# Shaping a nanobody against a PadR-family protein

Target, a transcription regulator PadR N-terminal domain-containing protein: MNTENTKAQMRKGILEFCILSLISKKEMYVSDLMEALKSGALDVVEGTLYPLLTRLKNTELLTYRWEESTGGPPRKYYSITPKGIEFLNELKTTWNQLTDAVNKITNPS

Starting nanobody: QLQLVESGGGLVQAGGSMRLSCAASRNIEFYAMGWHRQAPGKQRELVAKIIGDGPDYADSVKGRFTISRDNTKNTVYLQMNSLKVEDTAVYYCAAGASGGRWLYWGQGTQVTVSS

The site is mostly helical, formed by target residues around Ser21 to Glu27 and Ser79 to Lys92. Numbering is sequential along each chain, not by an antibody scheme. All structures and binding effects are computed rather than measured, and may be mistaken. Each trial makes replacements in the reference, the best binder so far.

## Trial 1

Q: Binder Phe30, in CDR1, rests against target Ser24, Leu88, Asn89 and Lys92. Would binding be better or worse after Phe30Ile?

A: Far worse, the prediction says, so Phe30 stays. No reliable binding arrangement emerges. Smaller, branched isoleucine probably cannot cover the surface that the flat ring spans.

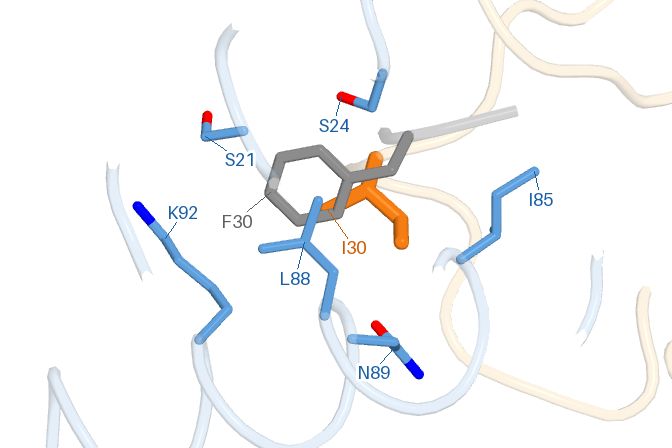
Phe30Ile (old side chain gray, new orange) with target Ser24, Leu88, Asn89 and Lys92 (blue). The close-ups each come from a single predicted structure, whose polar contacts are dashed; the text goes by what most predictions agree on, which may be fewer bonds.

## Trial 2

Q: In the binder's CDR3, Ala97 grazes target Ile80 and Ile85, and Arg101 grazes target Pro82. Do Ala97Gly and Arg101Glu together weaken the interaction?

A: No, the modelled interaction tightens, and both enter the reference. Glu101 settles against target Pro82, and binder Ser98 gains hydrogen bonds to the backbone of target Ile80. Glycine may let the loop sit closer, but neither replacement is tested alone.

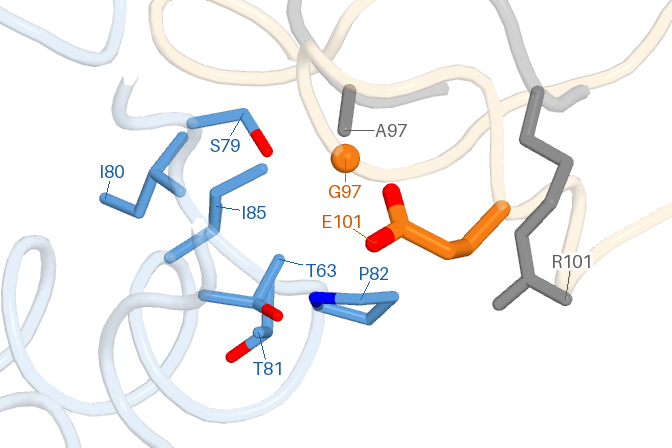
Ala97Gly and Arg101Glu with target Ile80, Thr81, Pro82 and Ile85.

## Trial 3

Q: Binder Leu103, in CDR3, leans on target Pro82. Does Leu103Ser make the binder less effective?

A: No, it is predicted to be more effective, and Ser103 is kept. Serine still meets Pro82, while binder Glu101 loses its packing there and binder Ser98 gains contact with target Ser24. A smaller side chain may let the loop reseat.

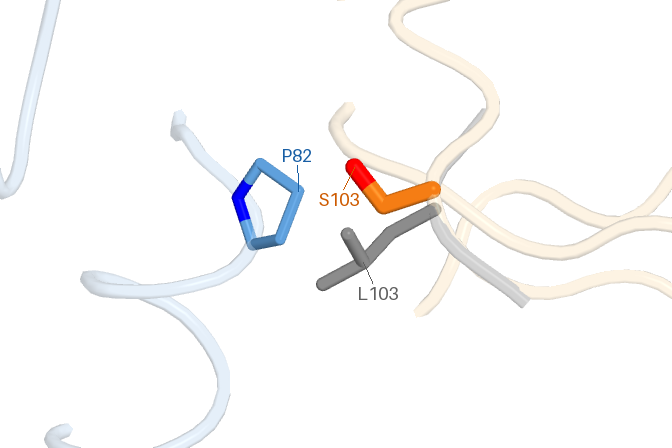
Leu103Ser with target Pro82.

## Trial 4

Q: Binder Gly52, in CDR2, only brushes target Lys25. Does the Gly52His variant bind more tightly than the reference?

A: No, computed binding is weaker, so glycine stays. Histidine does pack against Lys25, so the contacts do not explain the decline.

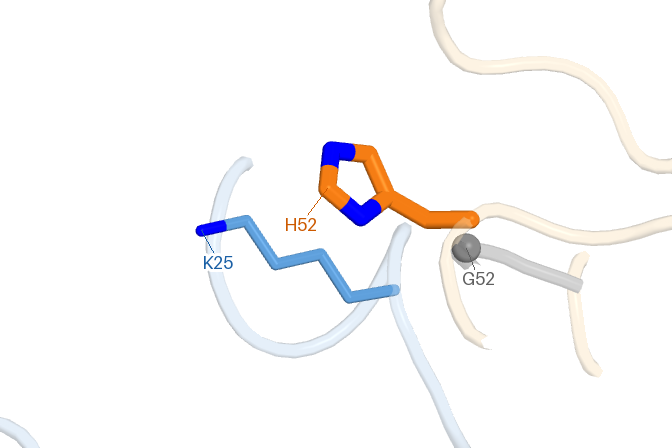
Gly52His with target Lys25.

## Trial 5

Q: In the binder's CDR1, Arg26 forms a salt bridge with target Glu86, and Phe30 lies against target Ser24, Ile85, Leu88, Asn89 and Lys92. Do Arg26Lys and Phe30Tyr hurt binding?

A: No, predicted binding is essentially unchanged, and the reference stands. Both new residues keep those contacts, though binder Ser103 loses its packing on target Pro82. Preserving the positive charge and the aromatic ring probably explains the tolerance.

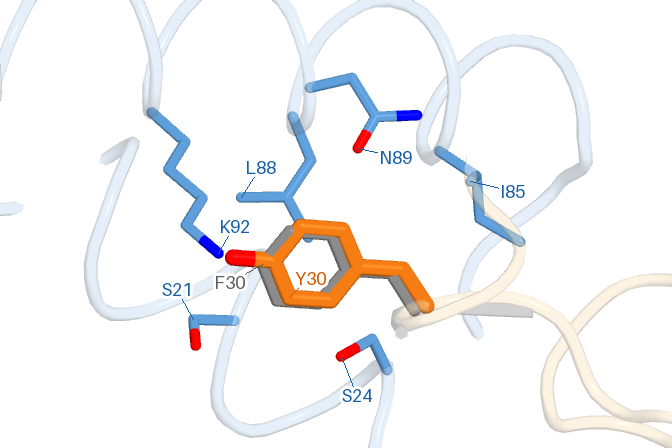
Phe30Tyr with target Ser24, Ile85, Leu88, Asn89 and Lys92.

## Trial 6

Q: Binder Gly97 skims target Ile80, Thr81, Pro82 and Ile85, and binder Ser103 rests on Pro82. Should I expect Gly97Pro with Ser103Asn to boost binding?

A: No, expect a decline, and neither is kept. Pro97 presses on the residues glycine skimmed, while Asn103 scarcely reaches Pro82. Despite new contacts elsewhere, binder Phe30 loses packing on target Ile85 and Asn89, and binder Ser98 loses its hydrogen bond to target Ile23. Those losses may outweigh the gains.

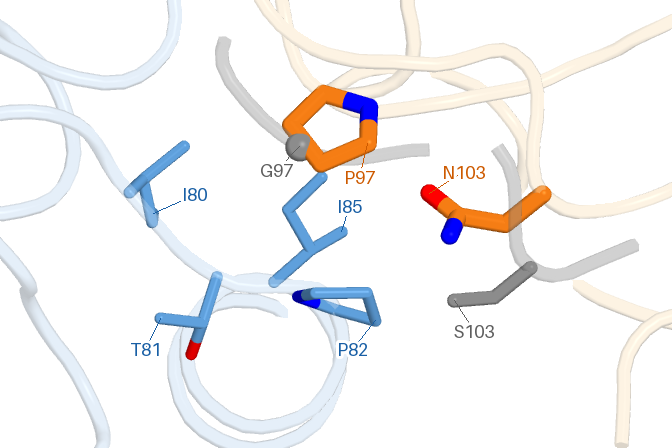
Gly97Pro and Ser103Asn with target Ile80, Thr81, Pro82 and Ile85.

## Trial 7

Q: Binder Gly96, in CDR3, lightly touches target Pro82 and Ile85. Would binding be better or worse after Gly96Pro?

A: Much worse, as modelled, so Gly96 remains. The variant has no convincing placement on the target. Proline's ring restricts the backbone and may forbid the loop shape that glycine allows.

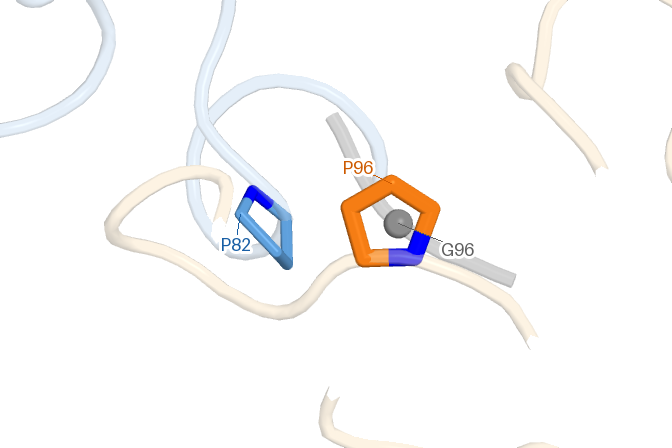
Gly96Pro laid onto the reference pose, with target Pro82.

## Trial 8

Q: Binder Ser98, in CDR3, hydrogen-bonds to the target backbone at Ile23 and Ile80 and nestles against target Ser24. Does Ser98Trp weaken the interaction?

A: Yes, the predicted interaction weakens greatly, and serine stays. No dependable complex emerges. Tryptophan lacks the hydroxyl and is probably too bulky to approach the target's backbone.

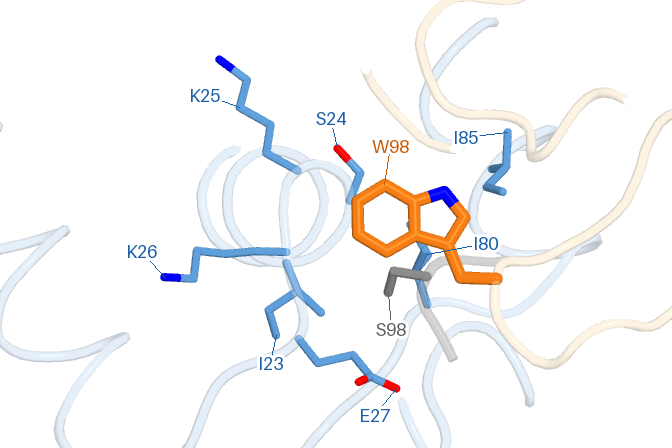
Ser98Trp with target Ile23, Ser24 and Ile80.

## Trial 9

Q: Binder Phe30 spans target Ser24 and the target helix from Ile85 to Lys92. Does Phe30Ala make the binder less effective?

A: Yes, far less effective by prediction, so it is dropped. As with isoleucine, the binder cannot be placed with confidence, which again suggests that this patch needs a broad ring.

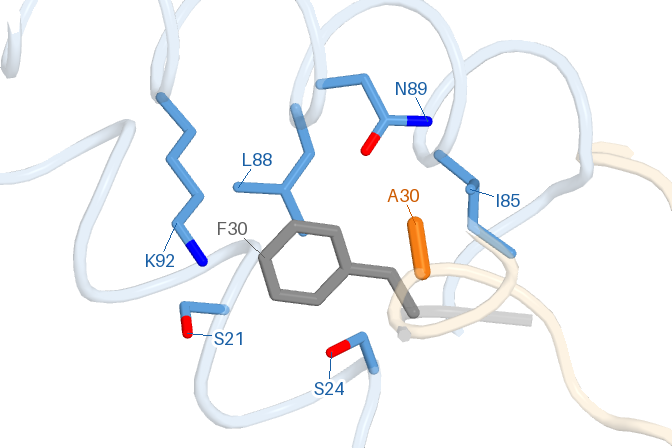
Phe30Ala laid onto the reference pose, with target Ser24, Ile85, Leu88, Asn89 and Lys92.

## Trial 10

Q: Binder Gly52 just reaches target Lys25. Does the Gly52Ser variant bind more tightly than the reference?

A: No, modelled binding is weaker, and the reference holds. Serine packs against Lys25, and binder Ser98 gains contact with target Lys26. Since histidine also adds contact yet loses ground, glycine's backbone freedom may be what matters.

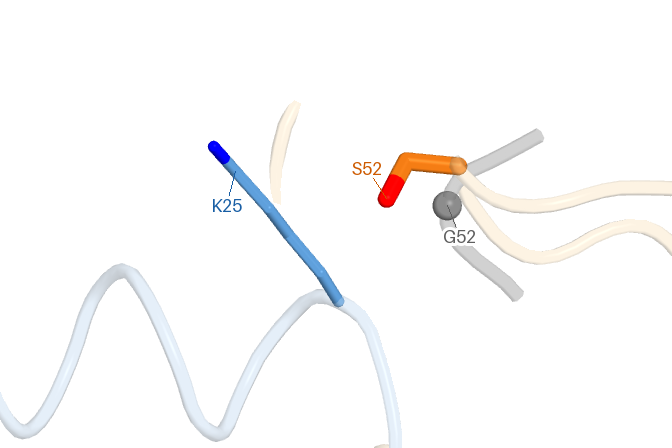
Gly52Ser with target Lys25.

## Trial 11

Q: Binder Pro55, in CDR2, makes no lasting contact with the target. Does Pro55Leu hurt binding?

A: No, it is predicted to help, and Leu55 joins the reference. Leucine makes no lasting contact either, so the interface offers no explanation. An indirect effect on loop shape is possible.

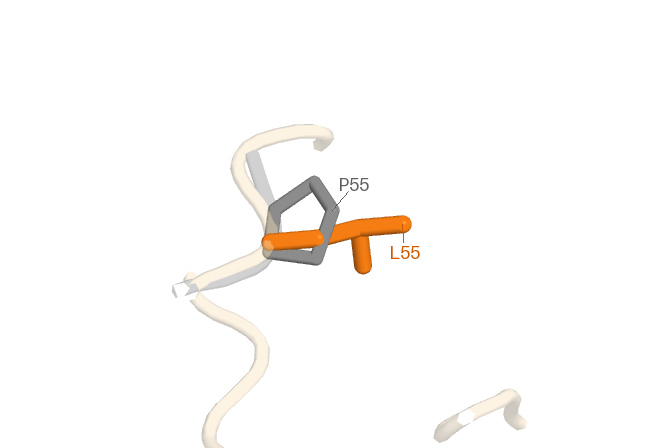
Pro55Leu, with no target residue close enough to draw.

## Trial 12

Q: Binder Arg26 now only grazes target Glu86, while binder Phe30 still covers target Ser24, Ile85, Leu88, Asn89 and Lys92. Should I expect Arg26Glu with Phe30Ile to boost binding?

A: No, expect a steep decline, and both are discarded. No credible bound arrangement appears. Glutamate might repel Glu86, but Phe30Ile alone is very costly in trial 1 and could account for the result.

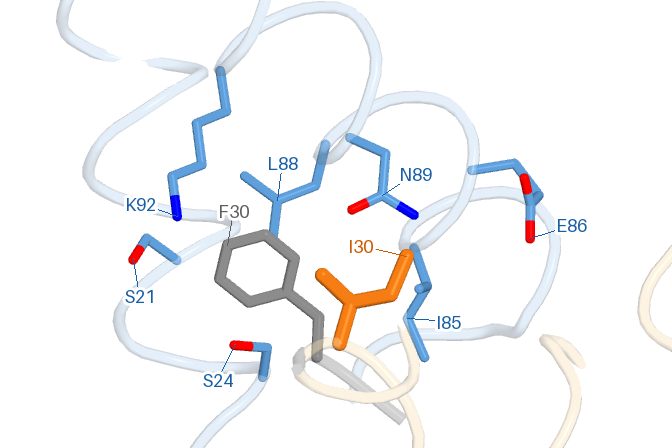
Phe30Ile laid onto the reference pose, with target Ser24, Ile85, Glu86, Leu88, Asn89 and Lys92.

## Trial 13

Q: Binder Gly97 makes glancing contact with target Ile80, Thr81, Pro82 and Ile85. Would binding be better or worse after Gly97Leu?

A: Far worse, as computed, so glycine stays. Leucine packs against Pro82 and Ile85, and the binder shifts. CDR1 gains hydrogen bonds to target Asn89, but binder Phe30 and Ser98 lose their packing on target Ser24, and Ser98 loses its bond to target Ile23. The added bulk probably pries the binder from its seat.

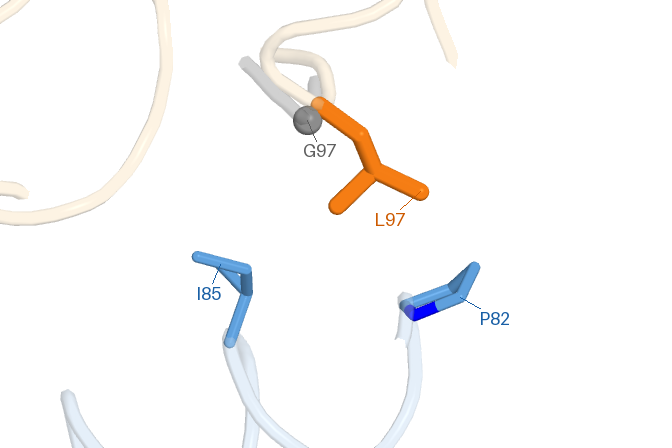
Gly97Leu with target Pro82 and Ile85, the old binder laid onto the new pose.

## Trial 14

Q: Binder Tyr31, in CDR1, lies on target Pro82 and Ile85 and hydrogen-bonds to target Glu86. Does Tyr31Val weaken the interaction?

A: Yes, the prediction is for severe weakening, so tyrosine remains. The variant finds no trustworthy placement. Valine has no hydroxyl for Glu86 and is probably too short to cover the nonpolar pair.

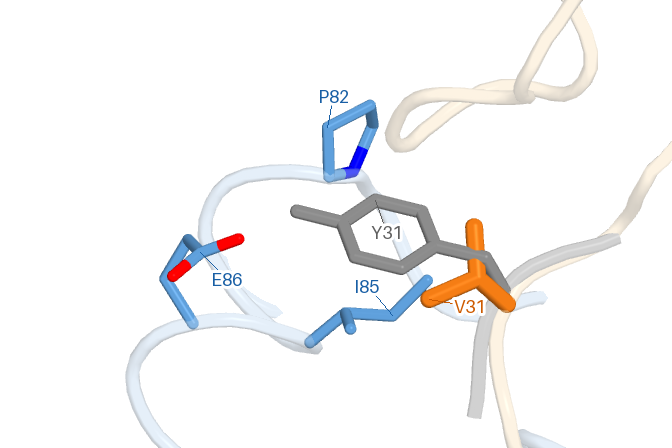
Tyr31Val laid onto the reference pose, with target Pro82, Ile85 and Glu86.

## Trial 15

Q: Binder Asn27, in CDR1, brushes target Asn89, and binder Gly99, in CDR3, brushes target Glu27, Ser79 and Ile80. Do Asn27Phe and Gly99Lys make the binder less effective?

A: Yes, it is expected to be much less effective, and neither is kept. Phe27 gains packing and a backbone hydrogen bond with Asn89, while Lys99 merely skims target Glu27, Thr63 and Ser79. These contacts do not explain the loss, and either replacement could be responsible.

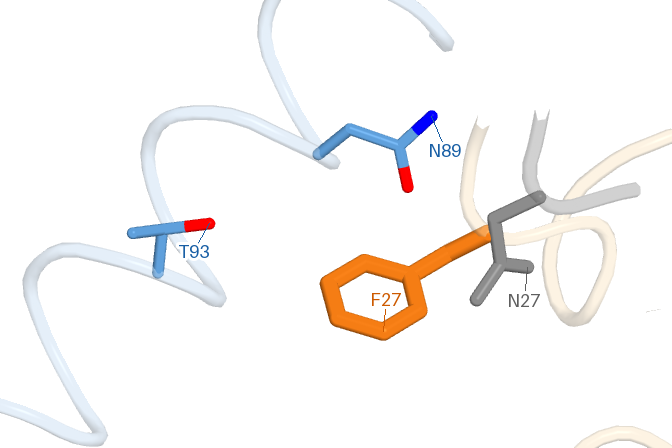
Asn27Phe with target Asn89 and Thr93.

## Trial 16

Q: Binder Ser98 touches target Ser24 and bonds to the target backbone at Ile23 and Ile80. Does the Ser98Gly variant bind more tightly than the reference?

A: No, predicted binding is weaker, so serine stays. Only the backbone-to-backbone hydrogen bond with Ile80 survives. Serine's hydroxyl probably contributes, though removing the side chain seems less disruptive than forcing in tryptophan.

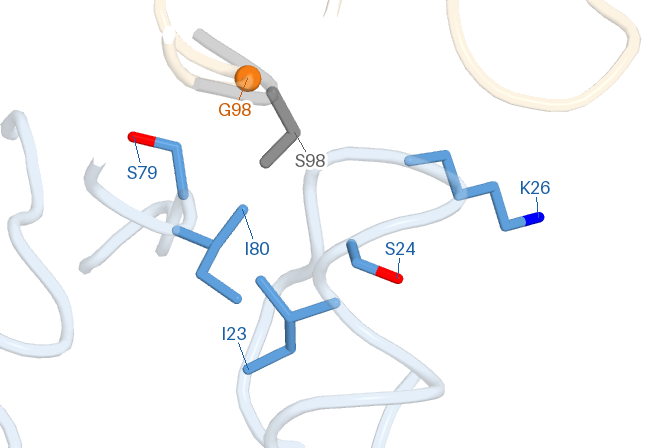
Ser98Gly with target Ile23, Ser24 and Ile80.

## Trial 17

Q: Binder Tyr31 engages target Pro82, Ile85 and Glu86, and binder Ser98 engages target Ile23, Ser24 and Ile80. Do Tyr31Met and Ser98Met hurt binding?

A: Yes, modelled binding suffers badly, and the reference stands. No reliable complex is found. Both hydroxyls give way to flexible, nonpolar chains that probably cannot supply the same hydrogen bonds, though each replacement's share is unknown.

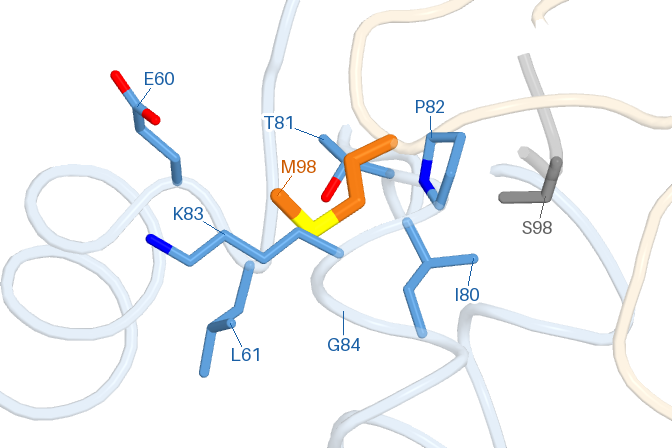
Ser98Met laid onto the reference pose, with target Ile80, Thr81 and Pro82.

## What this target wants

The best design carries Pro55Leu, Ala97Gly, Arg101Glu and Leu103Ser: QLQLVESGGGLVQAGGSMRLSCAASRNIEFYAMGWHRQAPGKQRELVAKIIGDGLDYADSVKGRFTISRDNTKNTVYLQMNSLKVEDTAVYYCAAGGSGGEWSYWGQGTQVTVSS

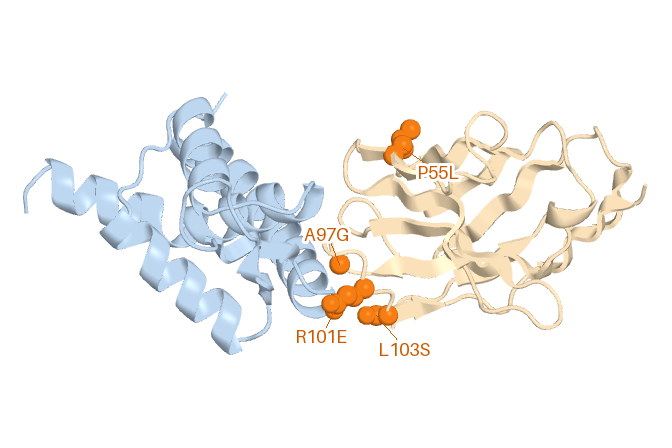
The final complex, with the target pale blue, the binder pale orange and side chains that differ from the start as orange spheres.

This design is predicted to bind far better than the start, with moderate confidence in its interface. Binder residues 29, 30, 31 and 98 carry that interface.

The predictions favor an aromatic ring at binder position 30, between target Ser24 and the helix bearing Leu88. Phenylalanine serves, and tyrosine appears tolerated. They favor tyrosine at 31, covering target Pro82 and Ile85 while bonding to Glu86, and serine at 98, whose small hydroxyl reaches the target backbone. Binder Glu29 forms a salt bridge with target Lys92, though no trial tests it.

Elsewhere in the binder, they favor glycine at 52, 96 and 97, leucine at 55 and serine at 103, while Glu101 is supported only together with Gly97. They argue against removing the rings at 30 and 31, placing proline at 96, or adding bulk at 52, 97 or 98, even where it makes new contacts.